The target is the ribosome assembly RNA-binding protein YhbY, from Bacillota.

Target sequence: MLNSKQRAALKSIASRMDAIFQIGKGGINENMCAAIADALEARELIKISVLDNSSEDVKEAARDMAAITDSEVVAVIGRKIILYKQAEKAENRRISLEI

Starting nanobody binder, numbered sequentially along the chain: EVQLVESGGRLVRTGGSLRLSCAASGYTSSDYAYGWFRQAPGKEREVVAAILNRASLTWYADSVKGRFTISRDNAKNTVYLQMNSLKPEDTAVYYCARFGTRGGRFRRPESYDYWGQGTQVTVSS

Here is the predicted structure of the unmutated complex.
């Protein structure tokens, strides 16, 4: 579990990132969660945008995606979700080594 | 008081099929996620499958993917685990658990607030 210092560091890094996933009218599905899991393994920290045309509750979506991808919600800021997971492969660990 | 009661565990031959049920009682809601765990003798309890309040959102351990299917019937407050192509390695006590509202990780037993008593599945060669 991330401590408050680690969360602050991750939020700072994420503030400069673009969202690489968008949740739209179709909501969340299994394929999207698999893609998110792969992105987390590669990057450890990602930003997801919940588009205005989505009926998803942003905080519930964040909780659910984190649980199914075995990741942690760093922050929910407006309609952006920031997820973190330390990479399982050592060669992919970059952000997790800095926090 | 929330209670989870598993049923359906029995002895079955390799290659066979079995369906486990987990009946939830007490305060229940369609908002809760559930997981199935298993524990073989001498091993740590491990997550097998999990299901969100959205029945189409499921997760499976690699060892059971393609063979096991988790599902839920919210009208009956029941979660199911359909187990096909069973192997001796699937022999274990299977536990149903309800994921906590504060969130966490499906793999972590600490993220679950309530546990069933377990049901024994034995797969013979």
């Amino acid at each position: 579990m991330l401590n408050s210092k680690q969360r602050a560091a991750l939020k700072s890094i994420a503030s400069r990132m673009d969202a690489i996933f968008q949740i739209g009218k179709g909501g969340i599905n299994e394929n999207m969660c698999a893609a998110i899991a792969d992105a987390l393994e590669a990057r450890e920290l990602i930003k997801i945008s919940v588009l205005d045309n989505s009926s998803e509750d942003v905080k519930e979506a964040a909780r659910d995606m984190a649980a199914i991808t075995d990741s942690e919600v760093v922050a929910v800021i407006g309609r952006k979700i920031i997820l973190y997971k330390q990479a399982e492969k050592a060669e992919n660990r970059r952000i997790s080594l800095e926090i | 008081e929330v209670q989870l009661v598993e049923s359906g565990g029995r002895l079955v031959r390799t290659g066979g099929s079995l369906r486990l049920s987990c009946a939830a009682s007490g305060y229940t809601s369609s908002d809760y996620a559930y997981g199935w765990f298993r524990q073989a003798p001498g091993k740590e309890r491990e997550v097998v499958a999990a299901i969100l309040n959205r029945a189409s959102l499921t997760w499976y351990a690699d060892s059971v993917k393609g063979r096991f299917t988790i599902s839920r019937d919210n009208a009956k407050n029941t979660v199911y685990l359909q187990m096909n192509s069973l192997k001796p390695e699937d022999t274990a006590v299977y536990y149903c658990a309800r994921f906590g509202t504060r969130g966490g990780r499906f793999r972590r037993p600490e993220s679950y607030d309530y546990w069933g008593q377990g049901t024994q599945v034995t797969v013979s060669s």

All structures and effects on binding here come from computer modelling, and none has been measured.

Q: The binder's Thr58, in CDR2, only grazes the target's Glu30. If T58E went into the binder, would the complex be more or less stable?

A: Less stable, by prediction, so the starting design remains the running best. The mutant has no reliable pose to inspect, but an added negative charge near Glu30 could be repelled.

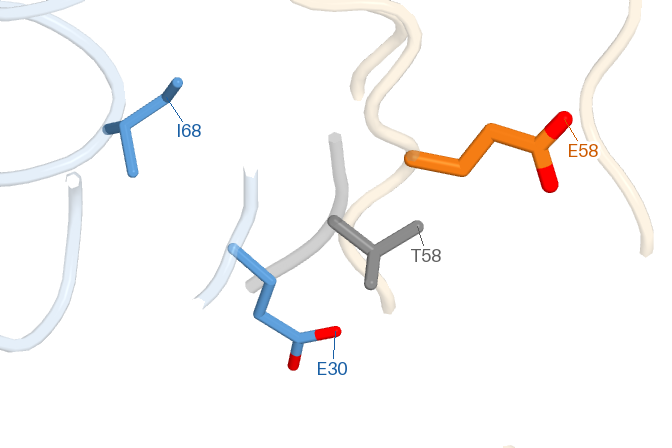
T58E is shown with the target's Glu30 and Ile68, with the old side chain gray, the new one orange and target residues blue. Dashes in these pictures mark polar contacts in a single prediction; the text counts only contacts that most of the models share.

Q: In CDR3, the binder's Arg107 rests against the target's Asp70. What is the verdict on R107G: a help, a hindrance, or neither?

A: A predicted hindrance, and the edit is dropped. No clear binding arrangement emerges. Glycine removes the side chain that meets Asp70 and may also loosen the loop.

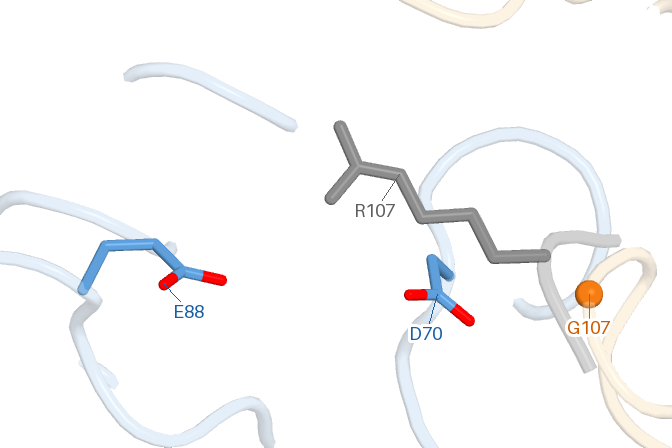
R107G is shown with the target's Asp70 and Glu88.

Q: The binder's Asn53 brushes the target's Asp64, while its Ser56 and Arg102 make no lasting contact. Should N53I, S56G and R102P go into the affinity-maturation round?

A: Yes; they are predicted to boost binding greatly, and this mutant becomes the running best. None of the new residues holds on to the target, but the pose shifts. The binder gains hydrogen bonds from Tyr32 to the target's Asp64, from Arg105 to the backbone of Ser71, and from the Phe106 backbone to that of Ala67. Its Leu52 leaves the target's Ile68, and its Arg54 loses salt bridges to Glu56 and Asp64. The edits may work by reshaping the loops, though none can be credited alone.

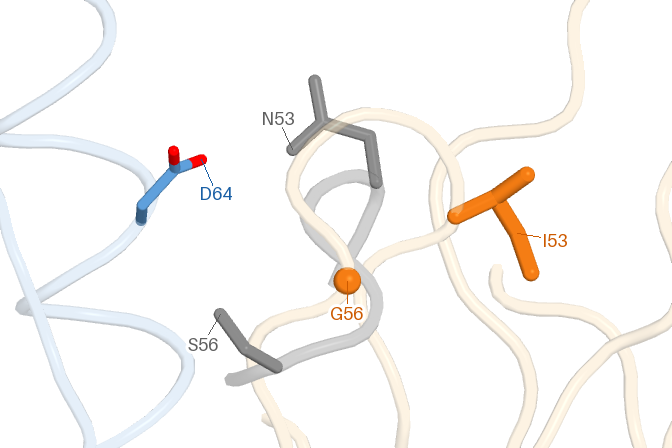
N53I and S56G are shown with the target's Asp64.

Q: The binder's Tyr32 hydrogen-bonds to the target's Asp64, its Leu57 lies against Ile28, Asn29, Glu30 and Ile68, and its Arg108 forms a salt bridge with Asp70. Does a mutant with Y32R, L57Q and R108Y bind more tightly than the running best?

A: No; predicted binding is far weaker, and the edits are discarded. The pose is uncertain, but disturbing a hydrogen bond, a hydrophobic contact and a charge pair together probably costs too much.

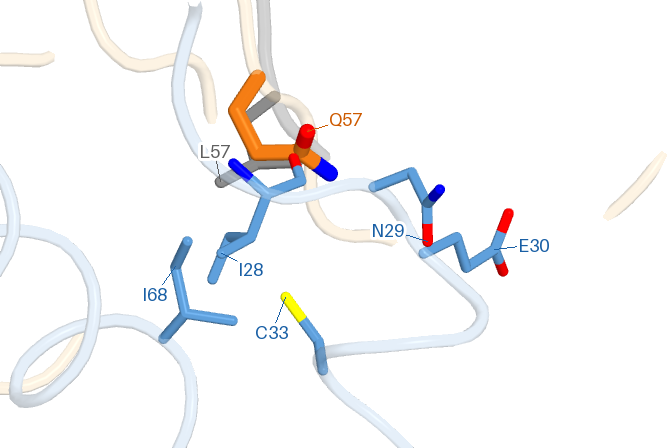
L57Q is shown with the target's Ile28, Asn29, Glu30, Cys33 and Ile68.

Q: The binder's Tyr32, in CDR1, both leans on the target's Asp64 and hydrogen-bonds to it. How does Y32F alone alter recognition of the target?

A: Modelled recognition worsens, so tyrosine stays. Phe32 lies against the target's Arg63 and Ala67 instead. The binder's Leu52 and Arg54 gain contacts, but its CDR3 loses the backbone bond to Ala67 and the contacts of Arg105 and Arg108 with Asp70. Since only a hydroxyl is removed, its bond to Asp64 likely helps position the whole binder.

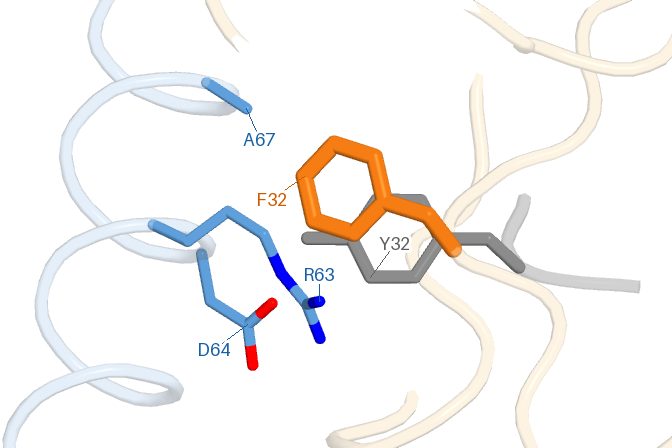
Y32F is shown with the target's Arg63, Asp64 and Ala67.

Q: The binder's Leu57 and Phe106 both touch the target's Ile68, with Phe106 also bonded to the Ala67 backbone, while its Pro102 has no steady partner. Would L57G, P102R and F106Y make the complex more or less stable?

A: Far less stable in the prediction, and the running best stands. With no dependable pose, the cause is open. Losing leucine's hydrophobic bulk, losing proline's stiffness and adding a hydroxyl near Ile68 could each contribute.

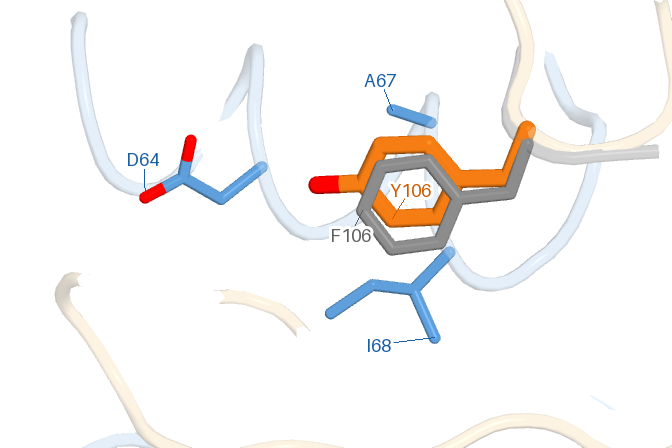
F106Y is shown with the target's Asp64, Ala67 and Ile68.

Q: The binder's Tyr32 bonds to the target's Asp64, its Thr58 skims Glu30, and its Arg108 pairs with Asp70. Are Y32L, T58Q and R108T a help, a hindrance, or neither?

A: A large computed hindrance, so none is kept. Leu32 touches the target's Arg63, Gln58 just reaches Ile68, and Thr108 finds no partner. The binder's Leu52 and Arg54 gain contacts while its Arg105 and Phe106 lose their bonds to the target's backbone. This resembles Y32F, suggesting that the missing tyrosine is part of the trouble.

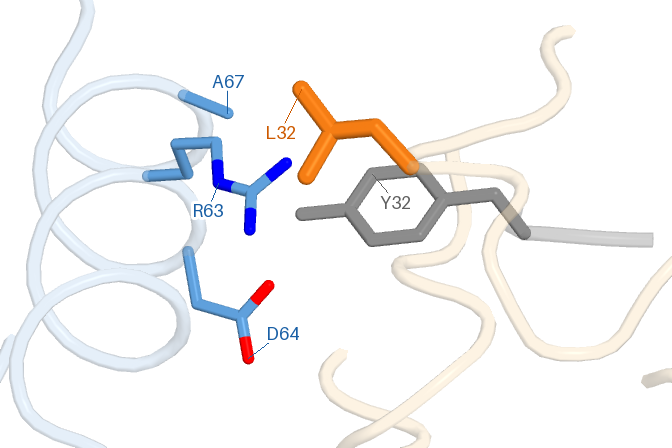
Y32L is shown with the target's Arg63, Asp64 and Ala67.

Q: The binder's Ala55, in CDR2, makes no consistent contact with the target. Does A55K belong in the affinity-maturation round?

A: Yes; it is predicted to boost binding, and it joins the running best. Lys55 forms salt bridges with the target's Glu56 and Asp64. Its long, positive side chain apparently reaches an acidic patch that alanine cannot, the same one that the binder's Arg54 used in the starting pose.

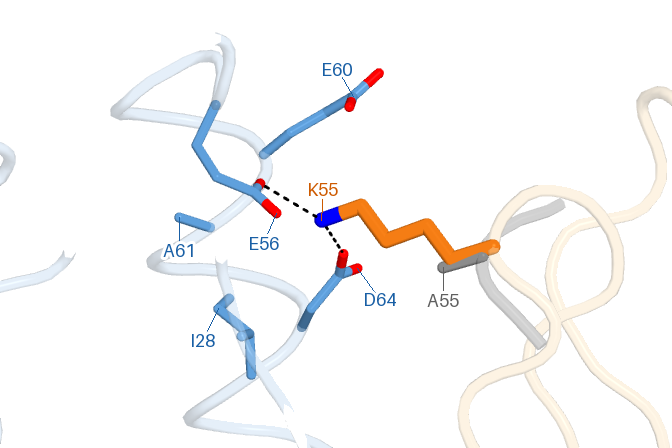
A55K is shown with the target's Ile28, Glu56, Glu60, Ala61 and Asp64.

Q: The binder's Arg54 now pairs with the target's Glu60, its Lys55 pairs with Glu56 and Asp64, and its Pro102 grazes Arg63. Do R54Y, K55T and P102Q give tighter binding than the running best?

A: No; computed binding is much weaker, and the edits are dropped. None of the new residues keeps a steady contact. The binder's Arg107 gains a salt bridge to the target's Asp70, but its Arg105 loses the bond to Ser71. Removing positive charge opposite the acidic patch is the likeliest cost.

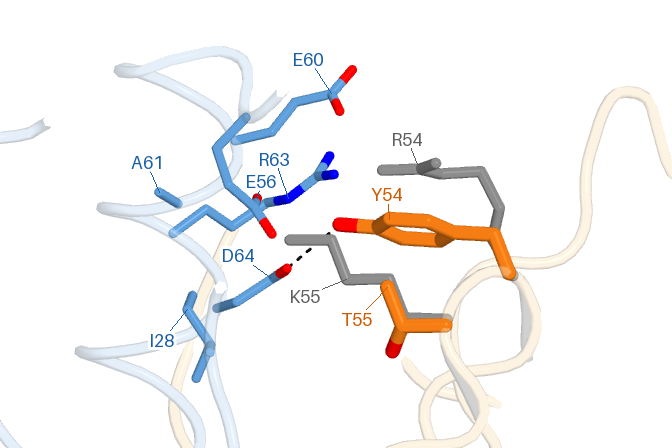
K55T and R54Y are shown with the target's Ile28, Glu56, Glu60, Ala61, Arg63 and Asp64.

Q: The binder's Tyr32 meets the target's Arg63 and Asp64, its Arg54 pairs with Glu60, and its Phe106 covers Ala67 and Ile68. How do Y32K, R54N and F106E alter recognition?

A: Predicted recognition worsens sharply, so the running best is unchanged. Lys32 brings a positive charge near the target's Arg63, and Asn54 offers Glu60 only a hydrogen bond. Glu106 keeps the old contacts, but the binder's Leu57 comes away from Ile68. Charge repulsion and an acid on a nonpolar surface are both plausible penalties.

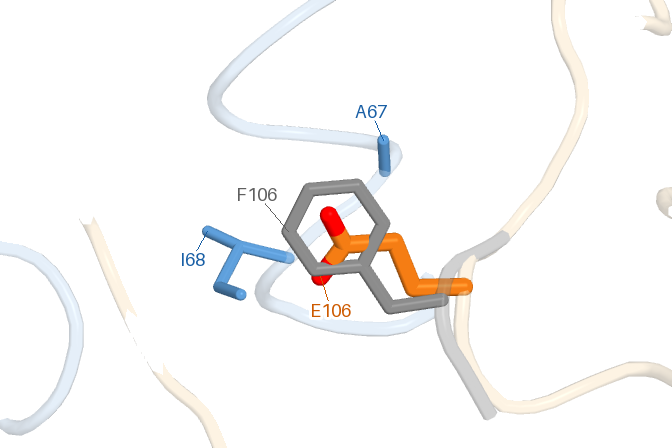
F106E is shown with the target's Ala67 and Ile68.

Q: The binder's Gly104, in CDR3, lightly touches the target's Ala67. With G104A, would the complex be more or less stable?

A: Less stable, as modelled, so glycine stays. Ala104 touches Ala67 just as lightly, and the contacts don't explain the result. The loop may need a backbone shape that glycine adopts more easily.

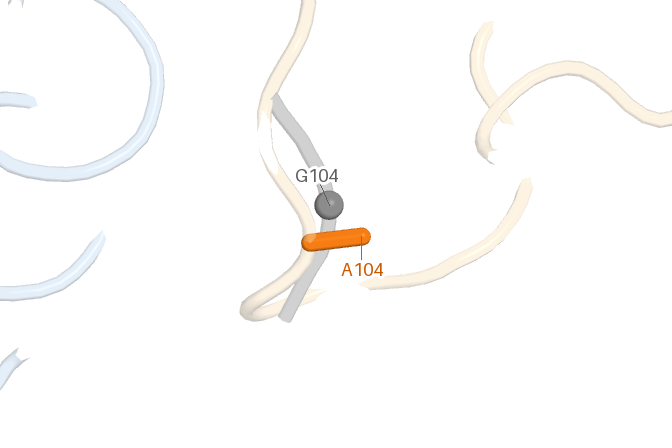
G104A is shown with no target residue close enough to be drawn.

Q: The binder's Tyr32 sits against the target's Arg63 and Asp64, and its Pro102 brushes Arg63. Its Arg105 lies along Ala66, Asp70 and Glu72, bonding to the Ser71 backbone and pairing with Glu72. Do Y32D, P102E and R105L help, hinder, or do neither?

A: They are predicted to hinder binding badly and are set aside. Glu102 gains a salt bridge to the target's Arg63, but Asp32 loses contact and Leu105 touches only Asp70. The new charge pair seems unable to make up for the lost polar bonds.

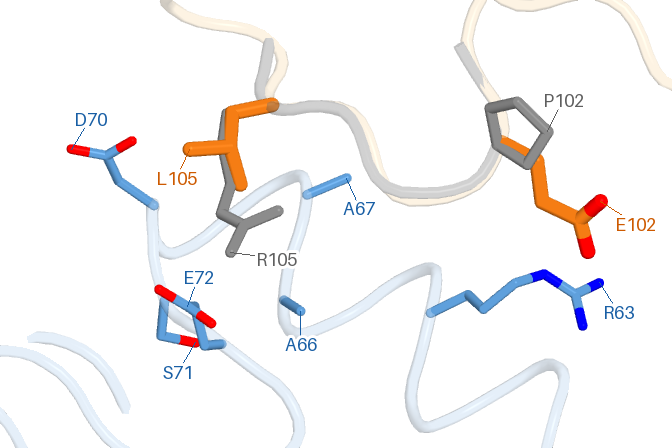
R105L and P102E are shown with the target's Arg63, Ala66, Ala67, Asp70, Ser71 and Glu72.

Q: The binder's Phe106 rests on the target's Ala67 and Ile68, with a backbone hydrogen bond to Ala67. Should F106V go forward into affinity maturation?

A: Yes; it is expected to boost binding, and this mutant becomes the running best. Val106 keeps those contacts, and the binder adds packing from Leu52 to the target's Ile68, from Lys55 to Asp64, and from Leu57 to Cys33. A smaller hydrophobic side chain may let CDR2 settle closer.

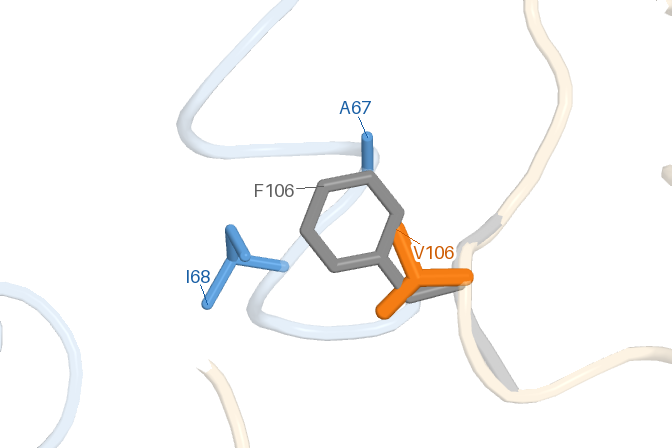
F106V is shown with the target's Ala67 and Ile68.

Q: The binder's Arg107 touches the target's Asp70 but also lies near the positive Lys85. Does the R107Q mutant bind more tightly than the running best?

A: No; predicted binding is essentially unchanged, and arginine stays. Gln107 still meets the target's Asp70 and adds a hydrogen bond to the Ile68 backbone, while the binder's Lys55 loses its packing against Asp64. The gains and losses may simply cancel.

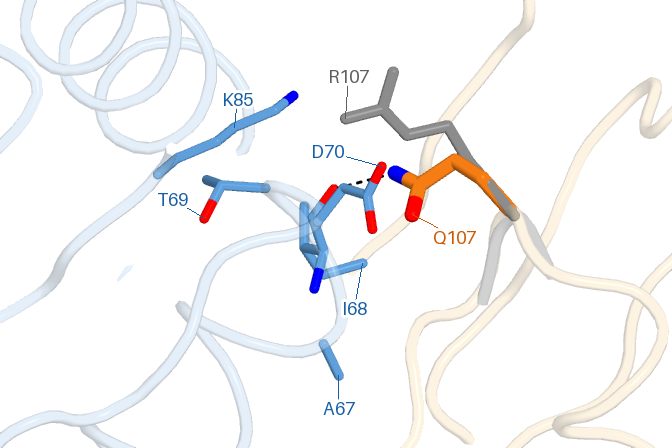
R107Q is shown with the target's Ala67, Ile68, Thr69, Asp70 and Lys85.

Q: The binder's Tyr32 engages the target's Arg63 and Asp64, its Gly104 skims Ala67, and its Arg107 rests on Asp70. How do Y32I, G104I and R107F change recognition?

A: Computed recognition is far worse, and none is carried forward. No trustworthy pose results. Single edits of Tyr32 and Gly104 have already fared poorly, so both are suspects, while the effect of Phe107 cannot be separated out.

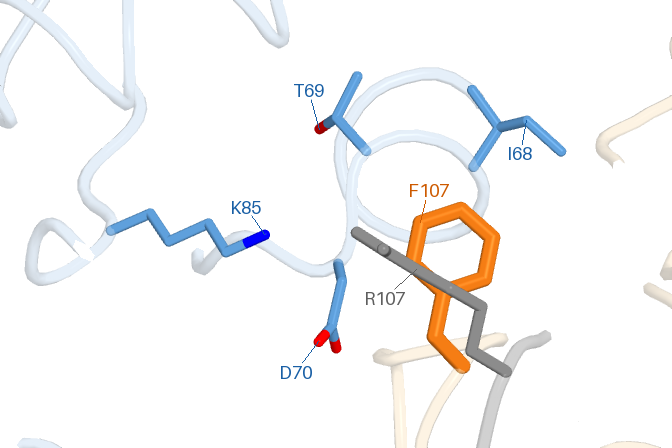
R107F is shown with the target's Ile68, Thr69, Asp70 and Lys85.

Q: The same binder residues still face the target, Tyr32 at Arg63 and Asp64, Gly104 at Ala67 and Arg107 at Asp70. Would Y32P, G104A and R107P leave the complex more or less stable?

A: Much less stable, by prediction, so the running best holds. Pro32 loses contact, although the binder's neighbouring Asp31 gains a salt bridge to the target's Arg63. Ala104 still grazes Ala67, and Pro107 still meets Asp70. The lost tyrosine bond and tighter limits on loop shape probably share the blame.

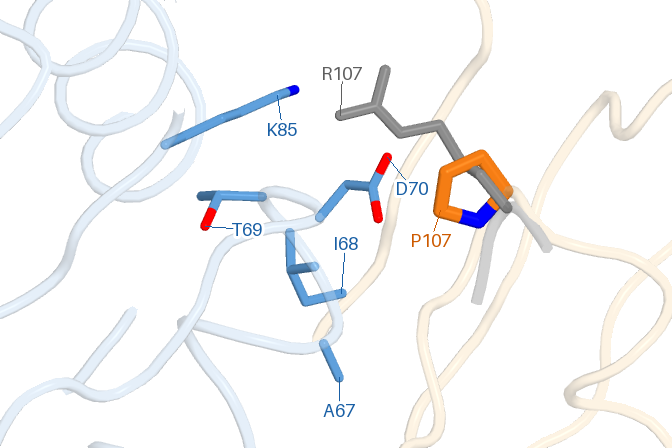
R107P is shown with the target's Ala67, Ile68, Thr69, Asp70 and Lys85.

Q: The binder's Thr58 now hydrogen-bonds to the target's Glu30 through both backbone and side chain. What is the verdict on T58R: a help, a hindrance, or neither?

A: Neither, really, in the prediction, so threonine stays. Arg58 lies against Glu30 without those bonds. Packing and an opposite charge may compensate, which would fit the poorer showing of glutamate here.

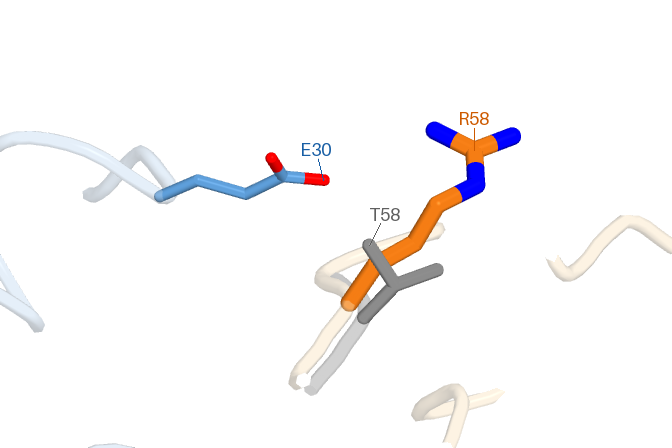
T58R is shown with the target's Glu30.

Q: The binder's Arg54 forms a salt bridge with the target's Glu60. Should R54K go into the affinity-maturation round?

A: Optional; modelled binding seems unaffected, and the running best keeps arginine. Lys54 lies against Glu60 and preserves the salt bridge, suggesting that the charge matters more than which residue carries it.

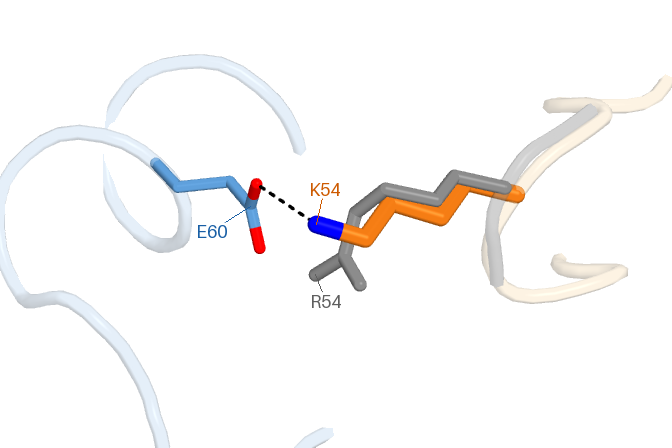
R54K is shown with the target's Glu60.

The best design overall carries N53I, A55K, S56G, R102P and F106V. It is predicted to bind far better than the start, with a confidently modelled interface.

Final sequence: EVQLVESGGRLVRTGGSLRLSCAASGYTSSDYAYGWFRQAPGKEREVVAAILIRKGLTWYADSVKGRFTISRDNAKNTVYLQMNSLKPEDTAVYYCARFGTPGGRVRRPESYDYWGQGTQVTVSS

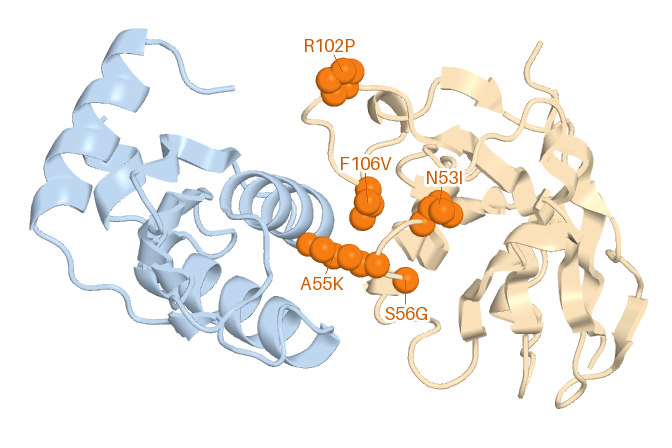
The whole final complex is shown with the target pale blue, the binder pale orange and the side chains that differ from the start as orange spheres.

The predictions favor a binder that covers YhbY's nonpolar Ala67 and Ile68 and meets the surrounding acids with positive charges. The binder's Leu52, Leu57, Trp59 and Val106 supply the hydrophobic cover, with compact valine preferred to phenylalanine at 106. On one side, its Lys55 pairs with the target's Glu56 and Asp64, and arginine or lysine at 54 pairs with Glu60. On the other, its Arg108 pairs with the target's Asp70, and its Arg105 bonds to the Ser71 backbone. Binder position 32 does best with tyrosine, whose hydroxyl can bond to Asp64.

The predictions also favor keeping the binder's Ile53, Gly56 and Pro102 as a set, along with Gly104, probably for loop shape. They tolerate arginine at 58 and glutamine at 107, but argue against glutamate at 58, glycine at 107 and replacing Tyr32. Less directly, since the evidence comes from combined edits, they warn against stripping away the positive charges or making the hydrophobic centre polar.